Substitutions in a minibinder against Clostridium pyruvate kinase

The starting design was a helical minibinder of 93 residues, modelled against pyruvate kinase from Clostridium. Its second and third helices lay across a target surface made mostly of loops. All structures and binding outcomes reported here were computed, and none was measured.

Target sequence: MLTIATIGPKVRTRQDIKRIIGEGANSIRINFSHCDYDNVGEIIKYIKGSFPKISIIGDIQGHKVRVGRCFDKVIKVTNDNIIYFCSEDRYSDILEFWQHRNELLVPLNIEEQDLLECSVKTVFMKDGSMEFEVLSKQSGILQCRTVCGGVIRAEKGCNLPGLNRKSKEVNKKDFKDIKFCIDSKVDIIVYSYVYDEKDIDNFIGVVKELNKEQKYNPRLWAKIETEKAINNIKLISSKVDGVVLGRGDLLPETNIYKMALYQHNFIRAMKNSSKDVIIATHVLDSLKEEEKPTVNEMNDIFYCIGGGVSGFMLTGETSVGRDPVNAIRVLKRATEFYSKVFKKS

Starting binder sequence: MQEYKDKIEKAKELALKARREGNSEQYAKYLKELADDAMFLAMLIEAKAESLKRKGGADPEKKIELFRKVEELKDLADRSRAEAEKIEREINS

Co-folded model of the target and the binder:
């Protein structure tokens, strides 16, 4: 069973990595949303030289909706403030005549046409902790009331449930990250924020174009973290070597009540598949600050293993948590114990 | 945390020195180091702020201030990296 640790400020040195592997991590994940190639290159070389059986996973950012890079403020918004969202392609044009308003305009990295055609009712930021209710839409500009405020800055992650964006080519950043993964010969490349099979076709096309060496053949995974991707899971999974249920982004893309249903549907759809089936985020969140896991976390892991999943991906539990080694120890012990239970039945 | 605060201050010093000396390669290098250290500090502070949110009963003003610092550090990281990448393109063109 895969026990995946994510590197970050708490797992960054050779000694940190050796400890995590020694405790039972069999895969190391690199999140390209938050990394520098020089540091990552050194880590990859170390792992390949010292621990050749450890799988290295490159996690590619994908087309996550974000506040546009052209936004030049770091600004707090409070409940009931009116704010406006537009396509970043139109931001400078709209801002020119917007200057007469005392109301905040925020660009999103969404194509204008997708925004014109959408029936989005809510904009979320920061994994759903900030919330904006759409009051009206005129000419591709969403007028919103702030339900739960916070700080807005360029590049901040957003979720717009119900946005039906068109399939996109792999962007420049993702292309560079995929090229780096291939040049470094990582074992698994994950493409995140997948909507449909066309996103996967584009991803596979780039990997094939960049990979000229026939002996190197990375496994390709799709991260399932949108409602559209869940609904298309069979077709998406048929084109890749594995799927990852990204519960952290799936929550703001849907709602808390649907999470258990979508997880159930994902696990059932992937049962008896030859593909890798991975559960990510909210696995052992308590271990970011506590020594012992919760009963609910143990129940969740037990349920997933009983459903036939291939492993678990720790994210913040290792990258920023108080005790990454303990998080891996607990996960390894739980997965070994529960796997034996289901094998005997 | 203090380790990354110290690294940020040192990277700022070294970047300023490289800029004054006209050393574009070193300036870009130290901007990348600044970007990395600022992002890592932001991630650690964010984890602390999320912990206070989960426990409840914490001072709302304190949580908001921590998240504001997180976003300021992420903005610094993004801008420093963008500047470094611009400089590297100019060197390599």
């Amino acid at each position: 069973m895969l026990t995946i640790a994510t590197i970050g400020p708490k797992v960054r040195t050779r000694q940190d990595i050796k400890r995590i592997i020694g405790e039972g991590a069999n895969s190391i994940r690199i999140n390209f949303s938050h990394c520098d190639y020089d540091n990552v290159g050194e880590i990859i070389k170390y792992i390949k030289g010292s621990f050749p059986k450890i799988s290295i996973i490159g996690d590619i950012q994908g087309h996550k909706v974000r506040v546009g890079r052209c936004f030049d403020k770091v600004i707090k918004v409070t409940n009931d403030n009116i704010i406006y969202f537009c396509s970043e392609d139109r931001y400078s044009d709209i801002l020119e005549f917007w200057q007469h308003r005392n109301e905040l305009l925020v660009p999103l990295n969404i194509e204008e046409q997708d925004l014109l055609e959408c029936s989005v009712k809510t904009v979320f930021m920061k994994d759903g902790s900030m919330e904006f209710e759409v009051l009206s839409k005129q000419s591709g500009i969403l007028q919103c009331r702030t339900v739960c405020g916070g700080v807005i800055r360029a590049e901040k992650g957003c979720n717009l449930p119900g946005l039906n964006r068109k399939s996109k080519e792999v962007n420049k950043k993702d292309f560079k990250d995929i090229k780096f993964c291939i040049d470094s010969k990582v074992d698994i490349i994950v493409y995140s924020y997948v909507y449909d099979e066309k996103d996967i076709d584009n991803f596979i096309g780039v990997v094939k174009e960049l990979n000229k060496e026939q002996k190197y053949n990375p496994r390709l995974w799709a991260k399932i973290e949108t409602e559209k991707a869940i609904n298309n899971i069979k077709l998406i999974s048929s084109k890749v070597d594995g799927v990852v249920l990204g519960r952290g982004d799936l929550l703001p893309e849907t709602n808390i009540y649907k999470m258990a249903l979508y997880q159930h549907n994902f696990i059932r759809a992937m049962k008896n598949s030859s593909k890798d089936v991975i559960i990510a985020t909210h696995v052992l969140d308590s271990l970011k600050e506590e020594e012992k896991p919760t009963v609910n976390e143990m129940n969740d892991i037990f349920y997933c293993i009983g459903g036939g999943v291939s492993g678990f991906m720790l994210t913040g539990e290792t990258s920023v948590g108080r005790d990454p080694v303990n998080a891996i120890r607990v996960l390894k012990r739980a997965t070994e114990f529960y796997s034996k239970v289901f094998k005997k039945s | 945390m203090q380790e990354y605060k110290d690294k940020i201050e040192k990277a700022k010093e070294l970047a300023l020195k490289a800029r004054r000396e006209g050393n574009s390669e070193q300036y870009a290098k130290y901007l990348k180091e600044l970007a990395d250290d600022a992002m890592f500090l932001a991630m650690l502070i964010e984890a602390k702020a999320e912990s206070l949110k989960r426990k409840g009963g914490a001072d709302p003003e304190k949580k908001i201030e921590l998240f504001r610092k997180v976003e300021e550090l992420k903005d610094l990281a993004d801008r420093s990296r963008a500047e470094a990448e611009k400089i590297e393109r100019e060197i390599n063109s």

On binder helix 2, F40, M43, L44 and A47 covered a patch around target P9 and V320, while binder D36 lay near target D36. Binder E46 and E50 paired with target K126, and helix 3 ran past target V74, V151, R153 and K156. Below, residues belong to the binder unless marked as the target's.

Benchmarked against the starting design, the D37Y/K53E mutant ranked higher for predicted binding. On helix 2, Y37 grazed target R12 where D37 had made no stable contact, and E53 lost the lysine's marginal contact with target S129. These changes explained little, but the pose also shifted, pairing K32 with target D38 and bringing M43 against target H34. Both substitutions were carried forward.

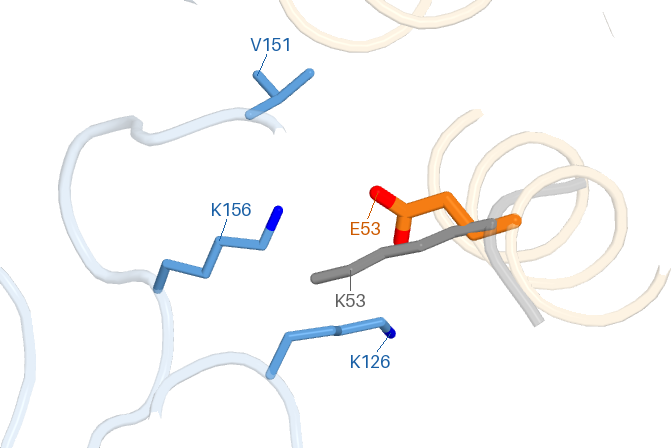
K53E near target K126, V151 and K156, with the old binder laid onto the new pose, the old side chain gray, the new one orange and target residues blue. In every panel, a dashed line is a polar contact in that particular model; a bond that most other predictions lack is treated as absent in the text.

When introduced into this binder, M43V/F67Q greatly impaired predicted binding and was discarded. M43 had rested on target P9, H34 and V320, and F67, on helix 3, on target V151. The mutant could not be placed reliably, so lost hydrophobic packing on both helices was only a possible cause.

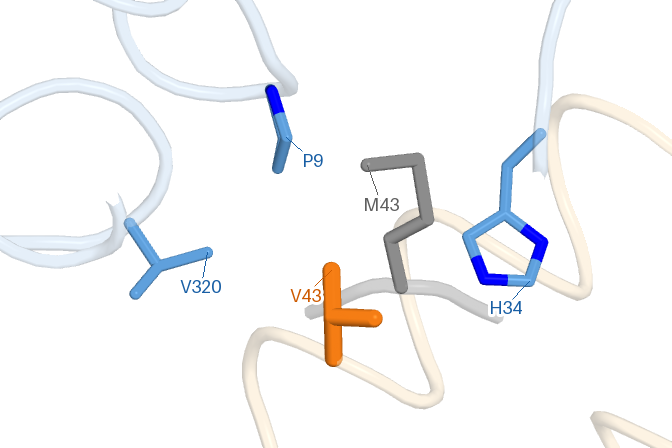
M43V with target P9, H34 and V320.

The predicted effect of M39Y/L44D was much weaker binding, and the pair was dropped. On helix 2, M39 had only brushed target H34, whereas L44 had nestled against target P9, K10 and V320. No dependable pose emerged, although burying a carboxylate in that largely nonpolar site would probably be costly.

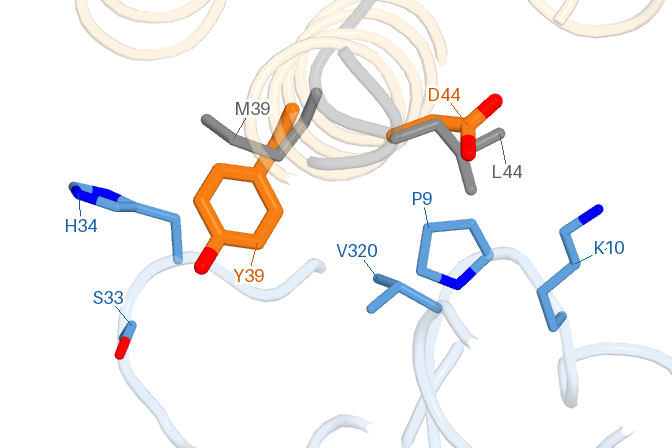
L44D and M39Y with target P9, K10, H34 and V320.

When the binder took on M43L/E46S, the computed result was a loss of binding. L43 kept the methionine's contacts with target P9 and H34 but missed target V320, and S46 reduced a salt bridge with target R153 to a hydrogen bond. Shorter reach at either helix 2 position could have been responsible, and neither substitution was kept.

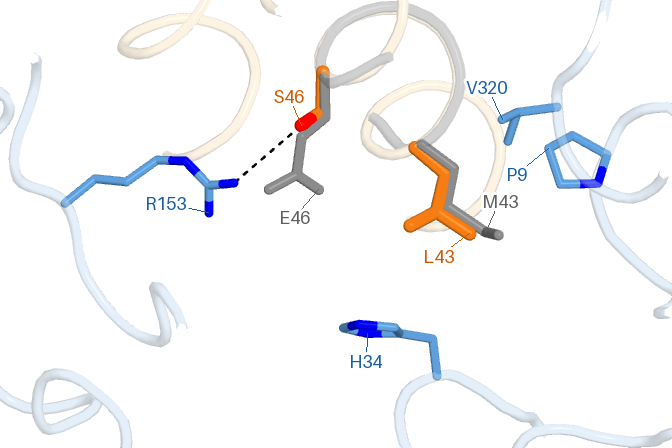
M43L and E46S with target P9, H34, R153 and V320.

Judged by the predictions, K63I/E71L was a gain for binding. On helix 3, I63 lightly touched target V151 where K63 had lacked a partner, and L71 lay against target D72 in place of the glutamate's salt bridge with target R153. That arginine now paired with E50, and F67 gained target V74, so the benefit may have been indirect. This mutant became the best design so far.

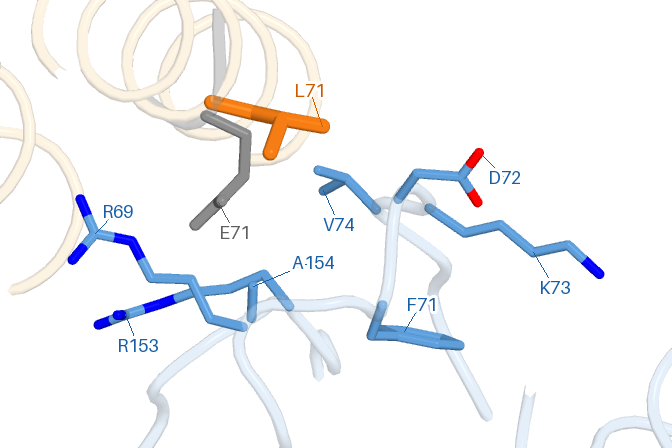
E71L with target R69, D72, V74 and R153.

Introducing L44F/F67D lowered modelled binding, and the mutant was set aside. F44 retained target P9 but lost the leucine's contacts with target K10 and V320. D67 formed salt bridges with target R153 and K156 but gave up target V74, suggesting that added charge pairs did not offset poorer nonpolar fit.

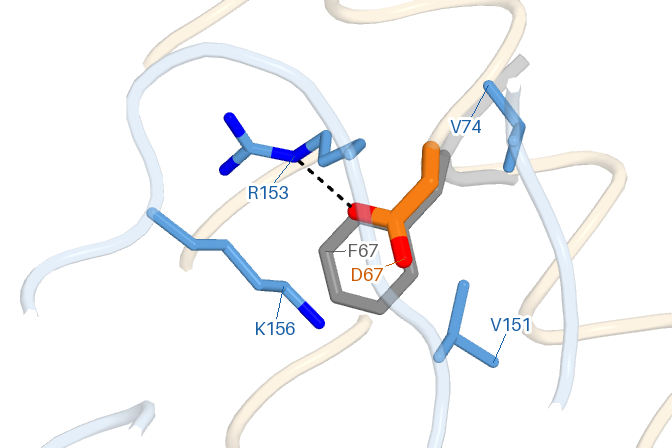
F67D with target V74, V151, R153 and K156.

Against the best design so far, F40D/E53K ranked lower for predicted binding and was not retained. F40 had covered target G8, P9 and R12, whereas D40 kept the proline and formed a salt bridge with the arginine. E53 had by now paired with target K126 and K156, so placing a lysine beside the latter plausibly turned attraction into repulsion.

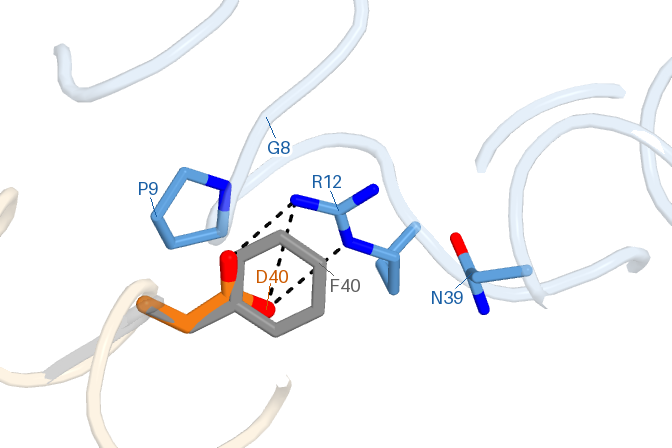
F40D with target G8, P9 and R12.

Placed in the same binder, A47D/I64K impaired computed binding and was rejected. D47 stayed against target V320 and added a salt bridge with target K288, while K64, on helix 3, touched target V74 and V151 as the isoleucine had. The contacts alone did not explain the loss, though holding charges against valines may have carried a desolvation cost.

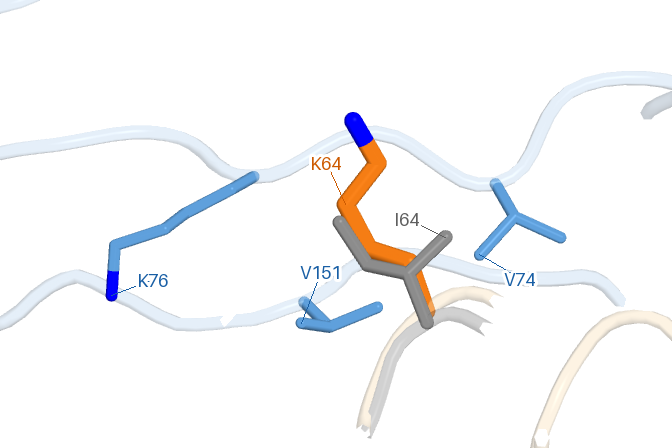
I64K with target V74, K76 and V151.

The expected effect of M39Y/M43N was weaker binding, so it was not adopted. Y39 reached target H34 where M39 had no persistent contact, but N43 lost that histidine and kept only target P9. A short polar amide probably replaced the flexible, nonpolar methionine poorly.

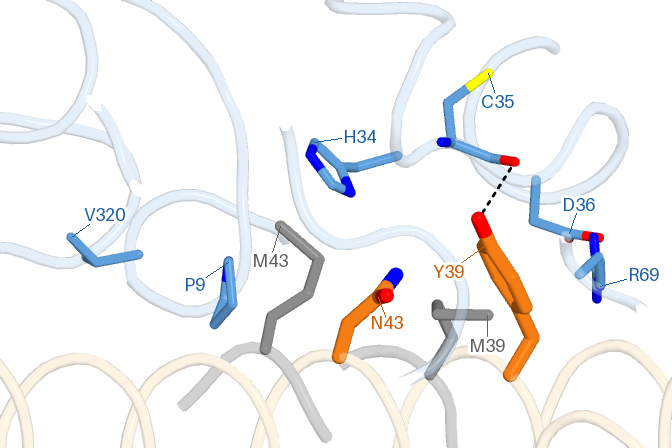
M43N and M39Y with target P9, H34 and V320.

With E50W/I64A in the binder, the predicted result was a large loss of binding. W50, on helix 2, leaned on target K126 instead of pairing with target R153, and A64 kept target V151 but no longer reached target V74. Lost charge pairing and lost packing may both have contributed, and the mutant was discarded.

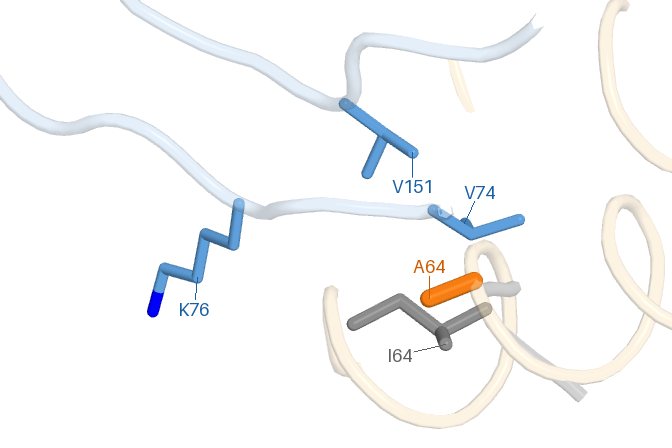
I64A with target V74, K76 and V151.

As modelled, E46P/L71E was a large loss for binding and went no further. P46 gave up the glutamate's salt bridge with target R153, and E50 and E53 lost their pairings with target R153 and K156, respectively. E71 exchanged the leucine's contact with target D72 for target V74 and a salt bridge with target R69. Proline, which lacks a backbone amide hydrogen, may have distorted helix 2.

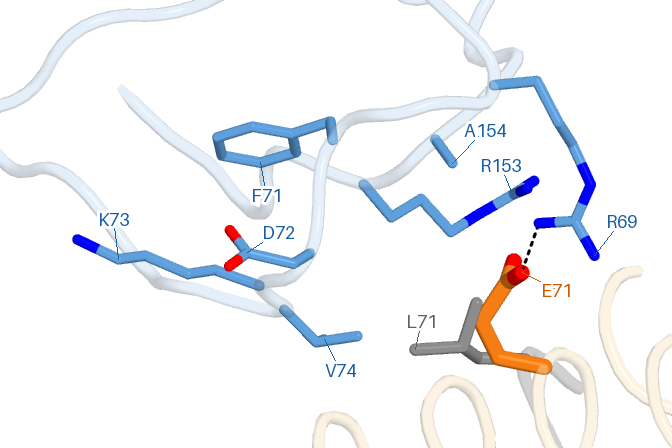
L71E with target R69, D72 and V74.

Introducing M43S/I64A sharply lowered predicted binding, leaving the best design so far unchanged. S43 kept target P9 but lost target H34, and A64 kept target V151 but lost target V74. The smaller side chains presumably left both patches underfilled.

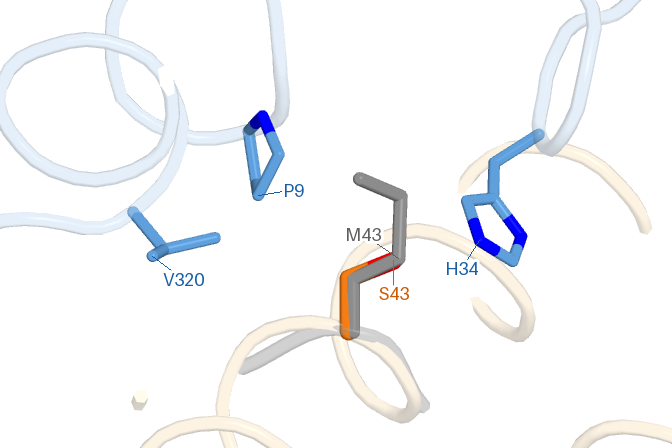
M43S with target P9, H34 and V320.

Compared with the best design so far, D36L/F40D ranked far higher for predicted binding and replaced it. Binder D36 had faced the like charge of target D36, whereas L36 fitted against target R12, D36 and N39. D40 again traded aromatic packing for a salt bridge with target R12, and R81 gained one with target D38. Since F40D had also appeared in a lower-ranked mutant, relief of repulsion and new packing at position 36 seemed the likelier cause.

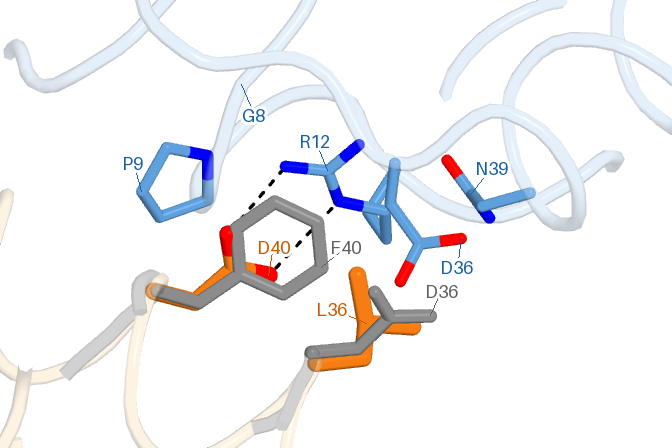
F40D and D36L with target P9, R12, D36 and N39.

When introduced into this new binder, D40F/L71Q had little effect on predicted binding and was not carried forward. F40 exchanged the salt bridge for packing across target G8, P9 and R12, while Q71, like the leucine before it, only skimmed the target near A154. Both positions appeared tolerant of these residues, unless opposing effects cancelled.

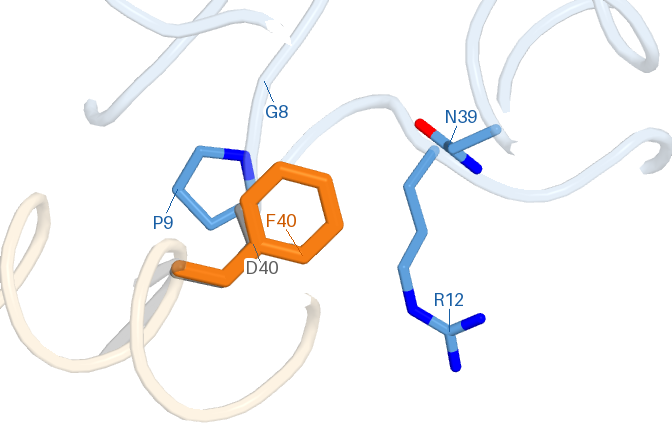
D40F with target G8, P9 and R12.

The computed effect of D40E/A47G was much weaker binding, and the pair was dropped. E40 preserved the salt bridge with target R12, although L36 lost contact with that arginine. G47 lost the alanine's contact with target V320 and may also have loosened helix 2, since glycine favors helices less than alanine does.

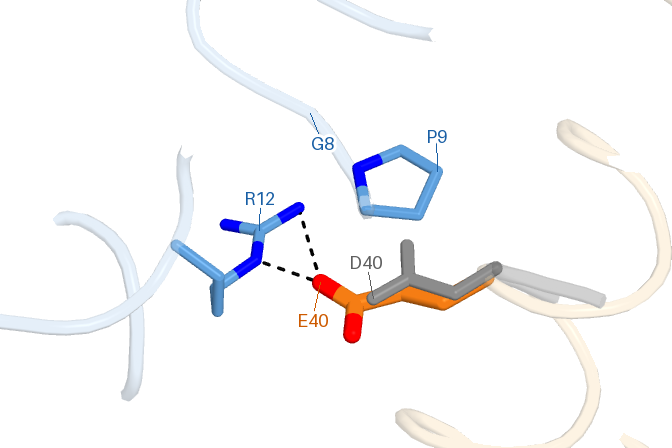
D40E with target G8, P9 and R12.

When the binder took on L36D/K55Q, the result was a large predicted loss of binding, and neither change was kept. Aspartate replaced the leucine's packing with a like charge beside target D36, and R81 lost its pairing with target D38. Further along helix 2, Q55 gave up a salt bridge with target E289. Both changes plausibly worsened the match to acidic target residues.

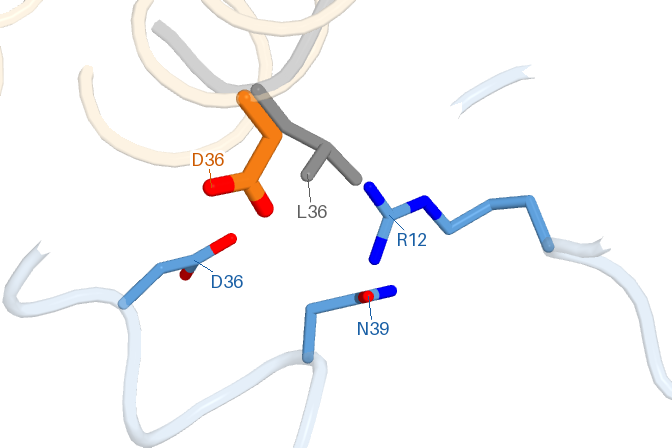
L36D with target R12, D36 and N39.

By prediction, L36R/E53L was a large loss for binding and was rejected. Of the leucine's partners, R36 kept only target N39, suggesting that a positive charge was no substitute for fit. L53 lost the salt bridges with target K126 and K156, and E46, E50 and F67 each lost an interaction with target R153.

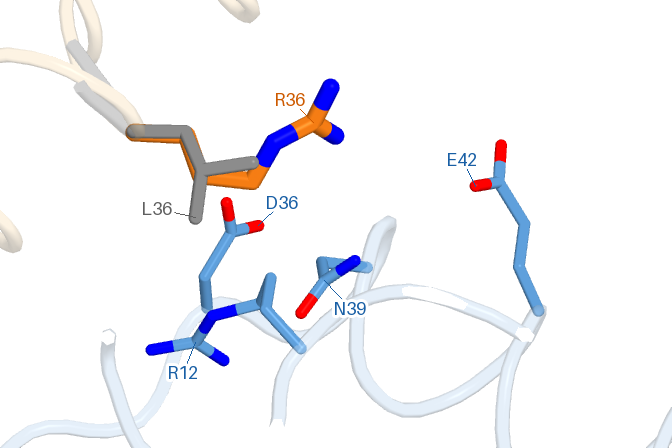
L36R with target R12, D36, N39 and E42.

The best design overall was D36L/D37Y/F40D/K53E/K63I/E71L, which ranked far above the start for predicted binding and had a confidently modelled interface.

Final binder sequence: MQEYKDKIEKAKELALKARREGNSEQYAKYLKELALYAMDLAMLIEAKAESLERKGGADPEKIIELFRKVLELKDLADRSRAEAEKIEREINS

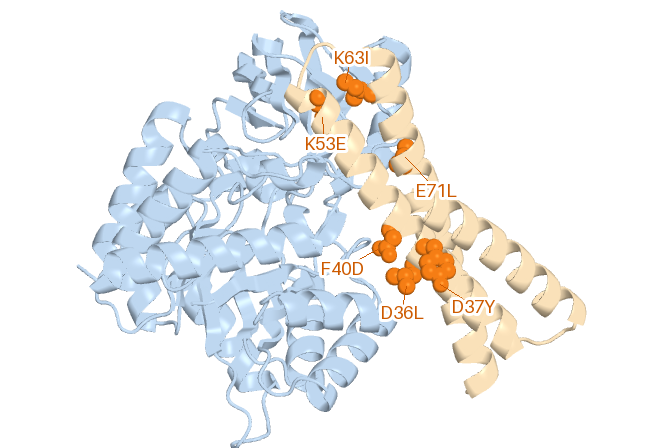
The final complex, with the target pale blue, the binder pale orange and side chains that differ from the start shown as orange spheres.

Because substitutions came in pairs, the preferences of single positions remained inferences. The predictions favored a nonpolar face on helix 2, with leucine at 36 against target R12, D36 and N39, and methionine at 43, leucine at 44 and alanine at 47 over target P9, H34 and V320. On helix 3, they favored the bulky hydrophobic I64 and F67 over target V74 and V151. Around these patches they favored complementary charges: E46, E50 and E53 facing target R153, K126 and K156, and K55 facing target E289. Position 40 accepted aspartate or phenylalanine, and position 71 leucine or glutamine. The predictions disfavored either charge at 36, lysine at 53, charged, smaller or oversized side chains on the hydrophobic patches, and proline or glycine in the middle of helix 2.